# Side-chain substitutions in a nanobody directed at an *Actinidia* pectinesterase inhibitor domain

This site on a pectinesterase inhibitor domain-containing protein from *Actinidia* poses a problem of mixed chemistry. Its helices expose leucine, isoleucine and valine among polar and charged residues, so a binder must cover nonpolar surface without stranding polar groups away from water. All structures and effects described here are model predictions, untested by experiment.

Target sequence: MCMKLMKADSRTSDANNRLLTEIAIDLAYNKAQDIYRDLTGVVYYSYDSQYREPCSRNYNDAIRDLEQTKKIFTDGDYDQIPDQVSKAADDIRDCKNQFDRSDINDSKELKKRNTELEVLCDVVKASSKYLRHRNDNDN

Starting nanobody: QVQLQESGGGLVQAGGSLRLSCAASGSISSMFLAGWYRQAPGKQRELVAVILDDSMGYADSVKGRFTISRDNAKNTVYLQMDSLRPEDTAVYYCNAIISTSTLPQYWGQGTQVTVSS

This is the structural model for those sequences.
């Protein structure tokens, strides 16, 4: 039996999942911005900026995708959230793959933060699947 | 198997403070996303606060009054509850998502918080 990322519970309200989704999107956005800023700041200590420059584009794109995810959430278009946040997760995953192949190592901390952001996007995706469309919200 | 154990609940007067603890034990790799939920009698369980690393999120009803934190060395998550109100009366449950390929979710047994007016 495959275990769900977020346990489905008949006692868990739509409001709980809505709040968790909102918080998780905000956490992901803020974390992506913090990592992007730190990537830019670390450039002065690296001899090979090409690896960081591709990551910077990935994070720029991920930040844009997370902004759009927040907009979709605010508009109540919850069915679109999984696909939109997956675009951000794909960019984050592509950056992780570049870290894994690079001879120029940043730090374990950056790889850890990248993985945490990826998982946070998965939390958004999982929690959003329990949200009802705005017009169906009766409880 | 991972077990979560809450402690620190009790009876307190309105305006008072309590600190809840949630200790993780067993075959734990890492608490990735931890949180507190609460359930008042006759109501659904509601999210109170979550923590990921050093980043925190709160329900509007507790912002400015509650603070979530964690101690990774002790595998423990805390909820500092200040300026308590009677409507904060509930059973408080710890929740954690463990960092594995399936991201399993665990719940504690709950601790009662009662705020008298």
């Amino acid at each position: 039996m495959c275990m769900k990322l977020m346990k489905a519970d008949s006692r868990t309200s739509d409001a709980n999942n809505r709040l968790l989704t909102e918080i998780a999107i905000d956490l992901a956005y803020n974390k992506a911005q913090d990592i992007y800023r730190d990537l830019t700041g670390v450039v002065y200590y690296s001899y090979d900026s090409q690896y960081r420059e591709p990551c910077s584009r990935n994070y720029n794109d991920a930040i844009r995708d997370l902004e759009q995810t927040k907009k979709i959430f605010t508009d109540g278009d919850y069915d679109q959230i999984p696909d939109q946040v997956s675009k951000a997760a794909d960019d984050i995953r592509d950056c992780k793959n570049q870290f894994d192949r690079s001879d120029i190592n940043d730090s374990k901390e950056l790889k850890k933060r990248n993985t945490e952001l990826e998982v946070l996007c998965d939390v958004v995706k999982a929690s959003s699947k329990y949200l009802r469309h705005r017009n169906d919200n009766d409880n | 198997q991972v077990q979560l154990q809450e402690s620190g609940g009790g009876l307190v007067q309105a305006g008072g403070s309590l600190r809840l603890s949630c200790a993780a034990s067993g075959s734990i790799s890492s608490m990735f996303l931890a949180g507190w939920y609460r359930q008042a009698p006759g109501k659904q369980r509601e999210l109170v606060a979550v923590i990921l690393d050093d980043s925190m999120g709160y329900a509007d009803s507790v912002k400015g009054r509650f603070t979530i934190s964690r101690d990774n060395a002790k595998n423990t998550v805390y909820l500092q509850m200040d300026s308590l109100r009677p409507e904060d009366t509930a059973v408080y449950y710890c929740n954690a998502i463990i960092s594995t390929s399936t991201l399993p979710q665990y719940w504690g047994q709950g601790t009662q918080v009662t705020v008298s007016s």

Numbering is sequential along each chain, not by an antibody scheme. Substitutions are always in the binder, and each round is compared with the template, the best design so far.

## S55V + T102I

In CDR2, S55 grazes target L27, while T102 in CDR3 has no stable contact. The predicted result is a large regression from the template. No reliable pose emerges to show which hydroxyl-to-hydrocarbon exchange is responsible.

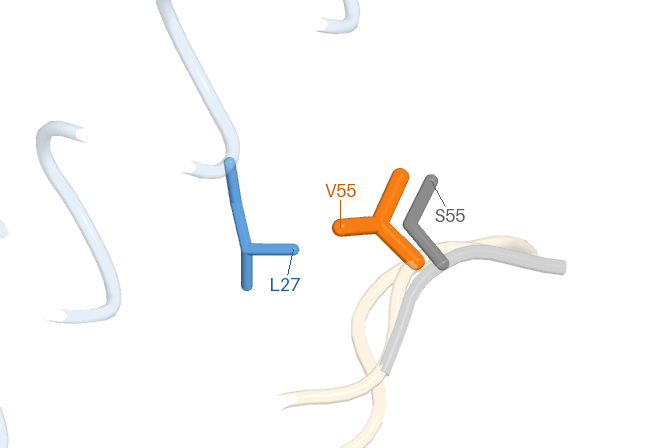
S55V near target L27, with the variant overlaid on the earlier pose (old side chain gray, new orange, target residues blue). Dashes in these pictures mark polar contacts in a single prediction; the description keeps to bonds found in a majority of the models.

## F32Y + S55T

F32 in CDR1 rests against target E116 and V119, and S55 brushes L27. The variant's predicted binding parallels the template's. Y32 loses steady contact, but T55 hydrogen-bonds to target K31 and binder L52 reaches E116, so gains may offset losses.

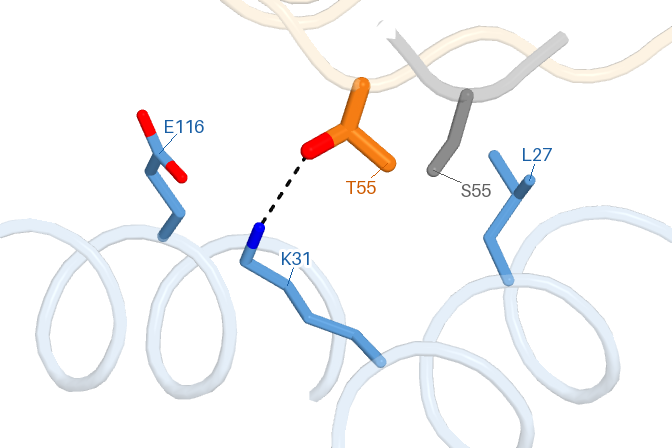
S55T with target L27, K31 and E116.

## Y58I + T102K

Y58 in CDR2 skims target I23, and T102 has no regular partner. Should the binder carry this pair, its affinity is expected to fall. I58 loses contact and K102 only brushes target M1. Framework residues R45 and L47 lose their backbone hydrogen bonds to target N16, which may explain the cost.

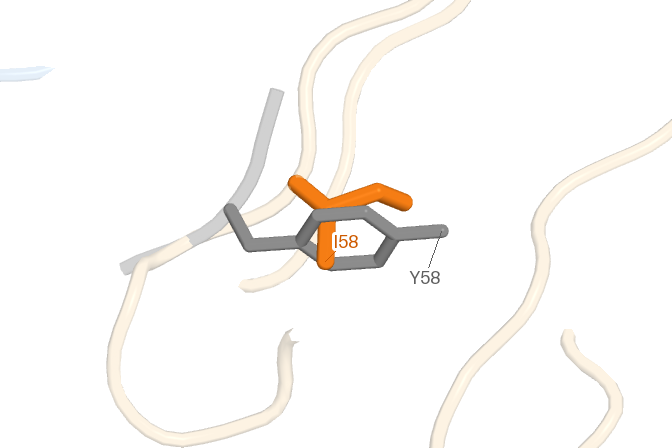
Y58I, with no target residue near enough to draw.

## I97V + T102S

Neither CDR3 residue contacts the target steadily. Relative to the template, shortening both is predicted to disfavor complex formation. The pose becomes uncertain, and the contacts offer no explanation.

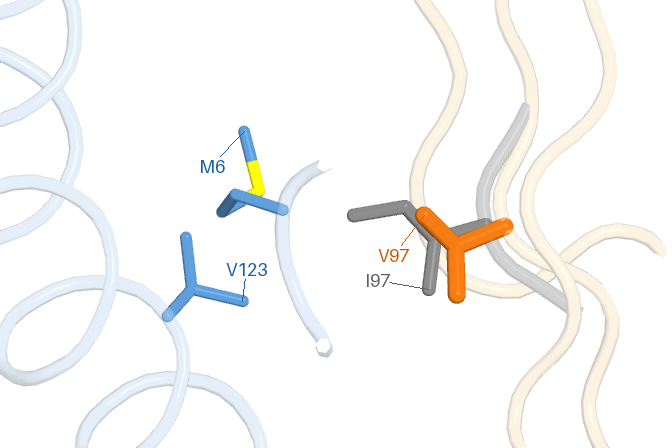
I97V near target M6 and V123, with the variant overlaid on the earlier pose.

## F32G + G57L

F32 covers target E116 and V119, while G57 in CDR2 just reaches I23. Following these substitutions, the target is predicted to be bound far worse, with no dependable pose. Losing the ring, crowding position 57, or both could be responsible.

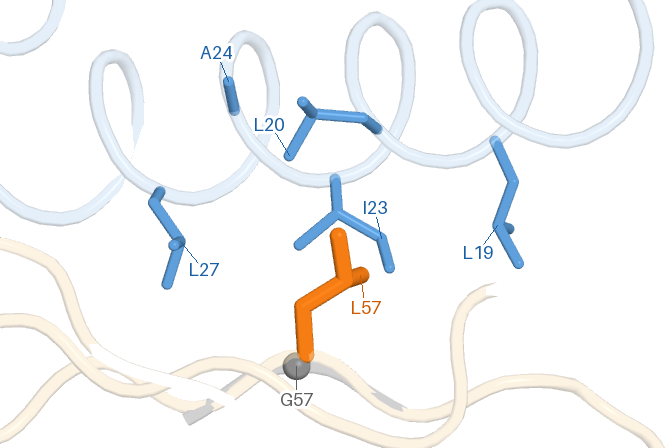
G57L near target L19, L20, I23, A24 and L27, with the variant overlaid on the earlier pose.

## S99A

S99 in CDR3 has no lasting target contact. The alanine variant is modelled to bind as tightly as the template. Its methyl only grazes target V119, apparently too little to matter, and is not retained.

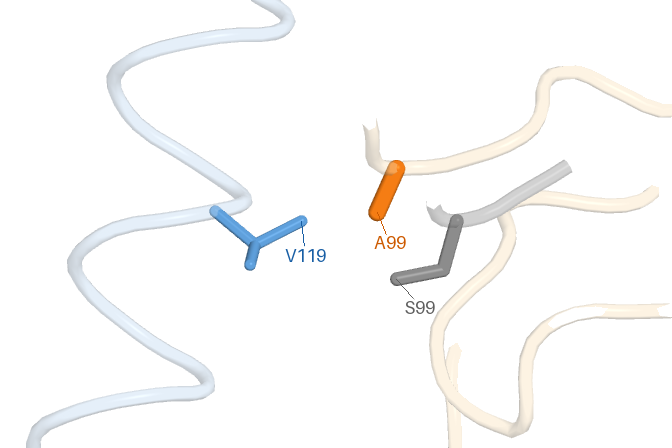
S99A near target V119, with the old binder overlaid on the new pose.

## L33W

L33 in CDR1 packs against target V123. Tryptophan here gives a predicted regression from the template. No trustworthy pose remains, perhaps because the indole is too large for a space that suits leucine.

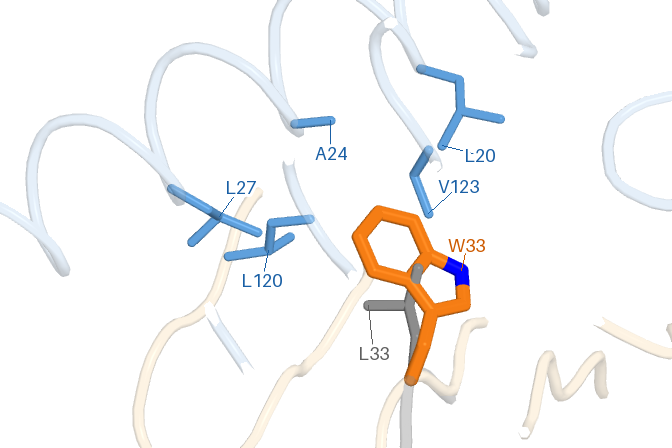
L33W with target L20, A24, L27, L120 and V123.

## G57A + L103E

G57 lies lightly against target I23, and L103 in CDR3 packs against V119. The variant's computed binding underperforms the template's, and its pose is unresolved. A carboxylate beside valine could be costly, as could any side chain at 57.

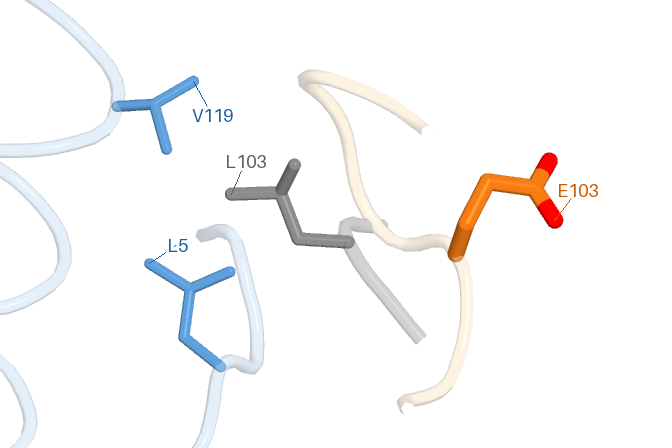
L103E with target L5 and V119.

## Y58H + L103G

Y58 brushes target I23, and L103 leans on V119. With both replaced, affinity is expected to hold steady. H58 keeps the light contact and G103 has none, but the pose shifts and framework Q44 meets target T12. L103 thus seems dispensable in this setting.

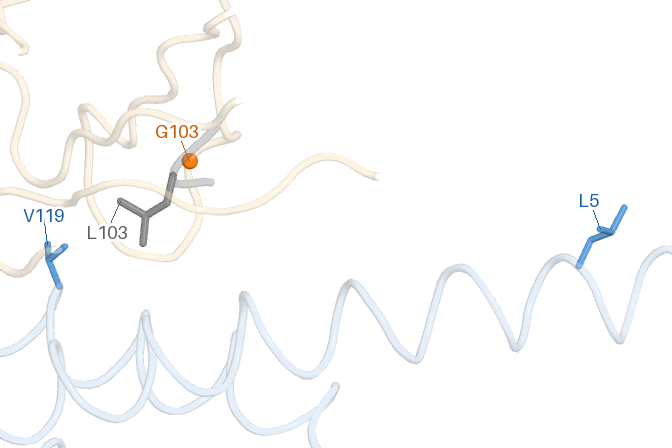
L103G with target L5 and V119.

## Y58V

This substitution alone removes the ring that skims target I23. It is predicted to disfavor complex formation, and no clear pose results. Since histidine is tolerated and the isoleucine variant also suffers, position 58 may prefer a flat ring to a β-branched side chain.

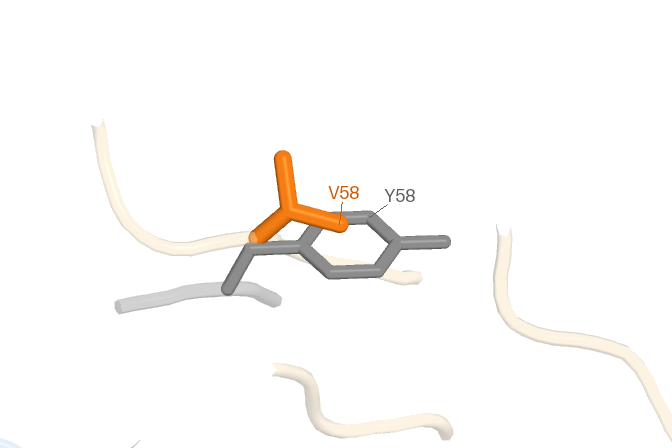
Y58V, with no target residue within drawing range.

## L52M + Q105E

L52 in CDR2 packs against target L120, while Q105 in CDR3 grazes M3 and L5. The target is predicted to be bound about as well as by the template. M52 reaches target L27 as well as L120, and E105 rests on L5, but the added contact brings no evident benefit. The starting design remains the template.

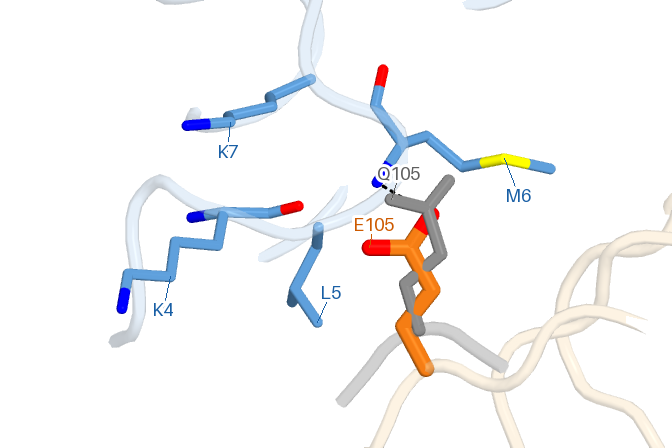
Q105E near target K4, L5, M6 and K7, with the old binder overlaid on the new pose.

## S29F + M31K

Neither CDR1 residue has a steady target partner. The resulting binder is predicted to be tighter and becomes the template. F29 still makes no stable contact, and binder K31 merely brushes target V119. However, the pose shifts: L52 gains target V119 as F32 loses it, and L103 meets target Y130. The benefit is probably indirect and cannot be assigned to either substitution.

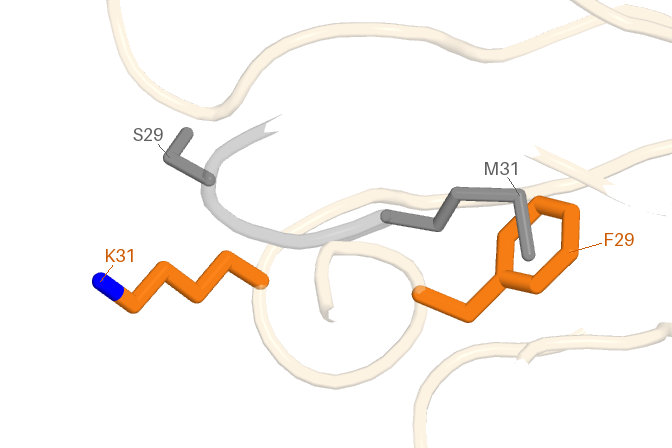
M31K and S29F, with the old binder overlaid on the new pose and no target residue near enough to draw.

## S99A on the S29F + M31K template

S99 now grazes target D122. Alanine gives a predicted improvement and is carried forward. A99 packs against target V119, and L103 gains V123. The shifted pose seems to place this position against nonpolar surface, where a methyl suits better than a hydroxyl, which would explain why the same substitution is neutral on the starting design.

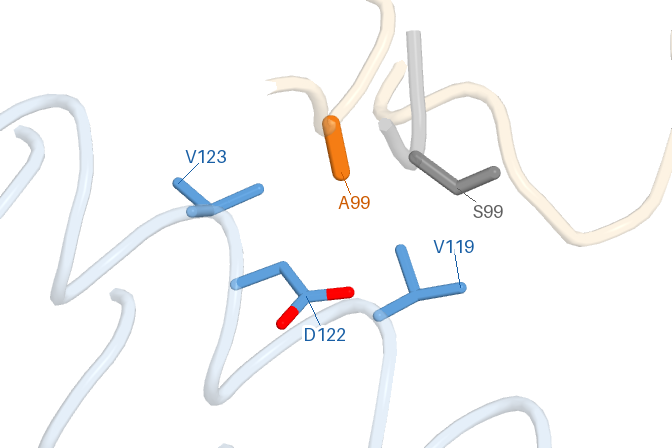
S99A with target V119, D122 and V123.

## D53G + S101G

D53 in CDR2 forms a salt bridge with target K112 but also presses against the like-charged E116. S101 in CDR3 skims target A126. The variant's predicted binding outperforms the template's, and both glycines are kept. G53 only grazes E116, G101 still skims A126, and A99 takes over target V123 from L103. Relief of repulsion may outweigh the lost salt bridge, although added CDR3 flexibility could also contribute.

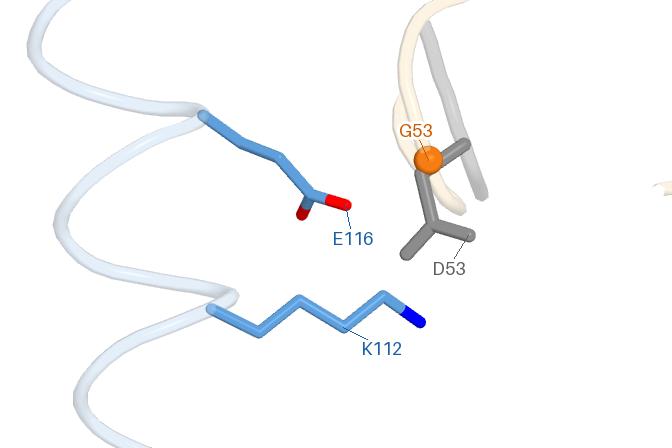
D53G with target K112 and E116.

## S55T + T100D

S55 now packs against target L27, and T100 in CDR3 brushes A126. With this pair, affinity is expected to fall. T55 keeps L27 and hydrogen-bonds to target K31, but D100 has no steady contact. T102 loses its backbone hydrogen bond to target Y130, and L103 leaves S127 and Y130. These CDR3 losses suggest the aspartate is responsible, though it is not tested alone.

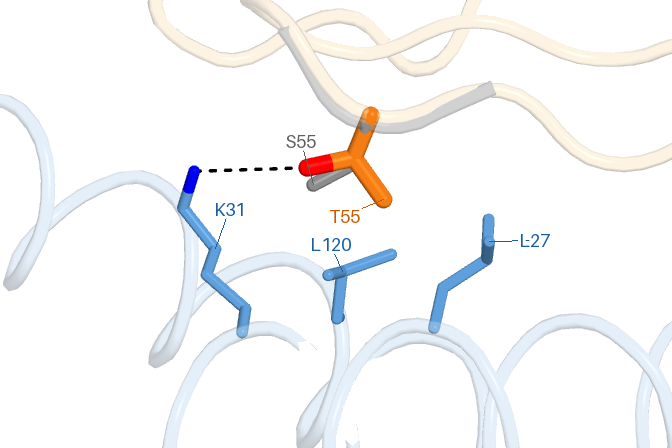
S55T with target L27, K31 and L120.

## V50G

V50 in CDR2 lightly touches target L20, I23 and L27. Glycine is predicted to disfavor complex formation strongly. G50 loses steady contact and the pose shifts. L47 gains target I23, but Y37, Q44 and A99 lose target N16, T12 and D122, respectively. Despite its light contacts, valine probably fills space that seats the whole binder.

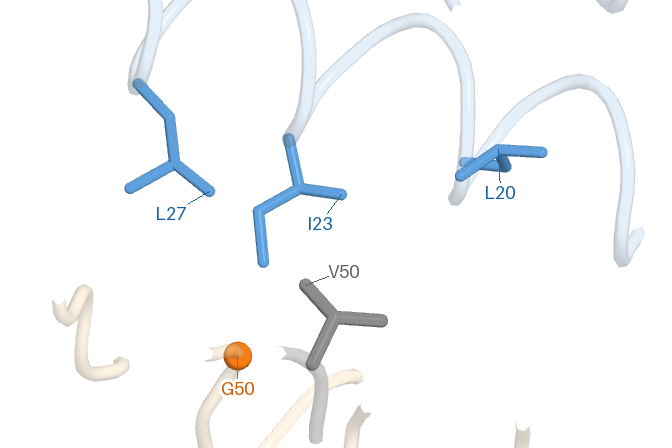
V50G with target L20, I23 and L27.

## What the predictions favor

The best design carries S29F + M31K + D53G + S99A + S101G. It is predicted to bind far better than the starting nanobody, with a confidently modelled interface.

Final sequence: QVQLQESGGGLVQAGGSLRLSCAASGSIFSKFLAGWYRQAPGKQRELVAVILGDSMGYADSVKGRFTISRDNAKNTVYLQMDSLRPEDTAVYYCNAIIATGTLPQYWGQGTQVTVSS

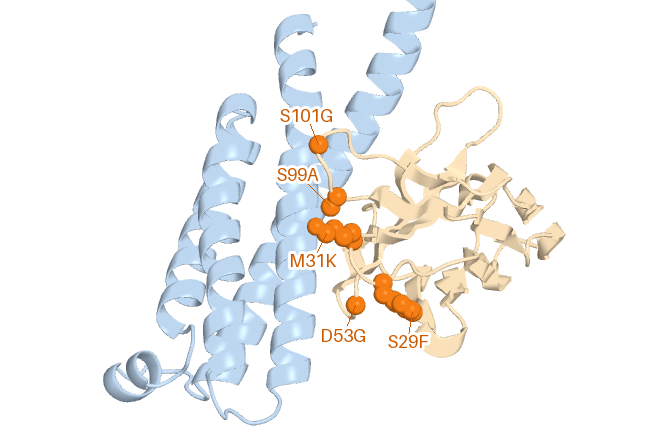
The final complex, with the target pale blue, the binder pale orange and side chains differing from the start as orange spheres.

The predictions favor modest nonpolar side chains against the target's aliphatic surface: binder L33 on V123, L47 on L19 and L20, L52 on V119 and L120, and A99 on V123 and D122, with valine retained at 50. Binder S55 rests against target L27.

Polar residues anchor the edges. Binder R45 and L47 make backbone hydrogen bonds to target N16, supported by Y37 on N16 and Q44 on T12. Binder T102 makes a backbone hydrogen bond to target Y130, while L103 covers A126, S127 and Y130.

The predictions argue against tryptophan at binder position 33, glycine at 50 and valine at 58. Evidence from paired substitutions is less certain, but it favors keeping the F29 and K31 pair, G57, T102 and a small, uncharged residue at 53 beside target E116, and avoiding acidic side chains at 100 and 103.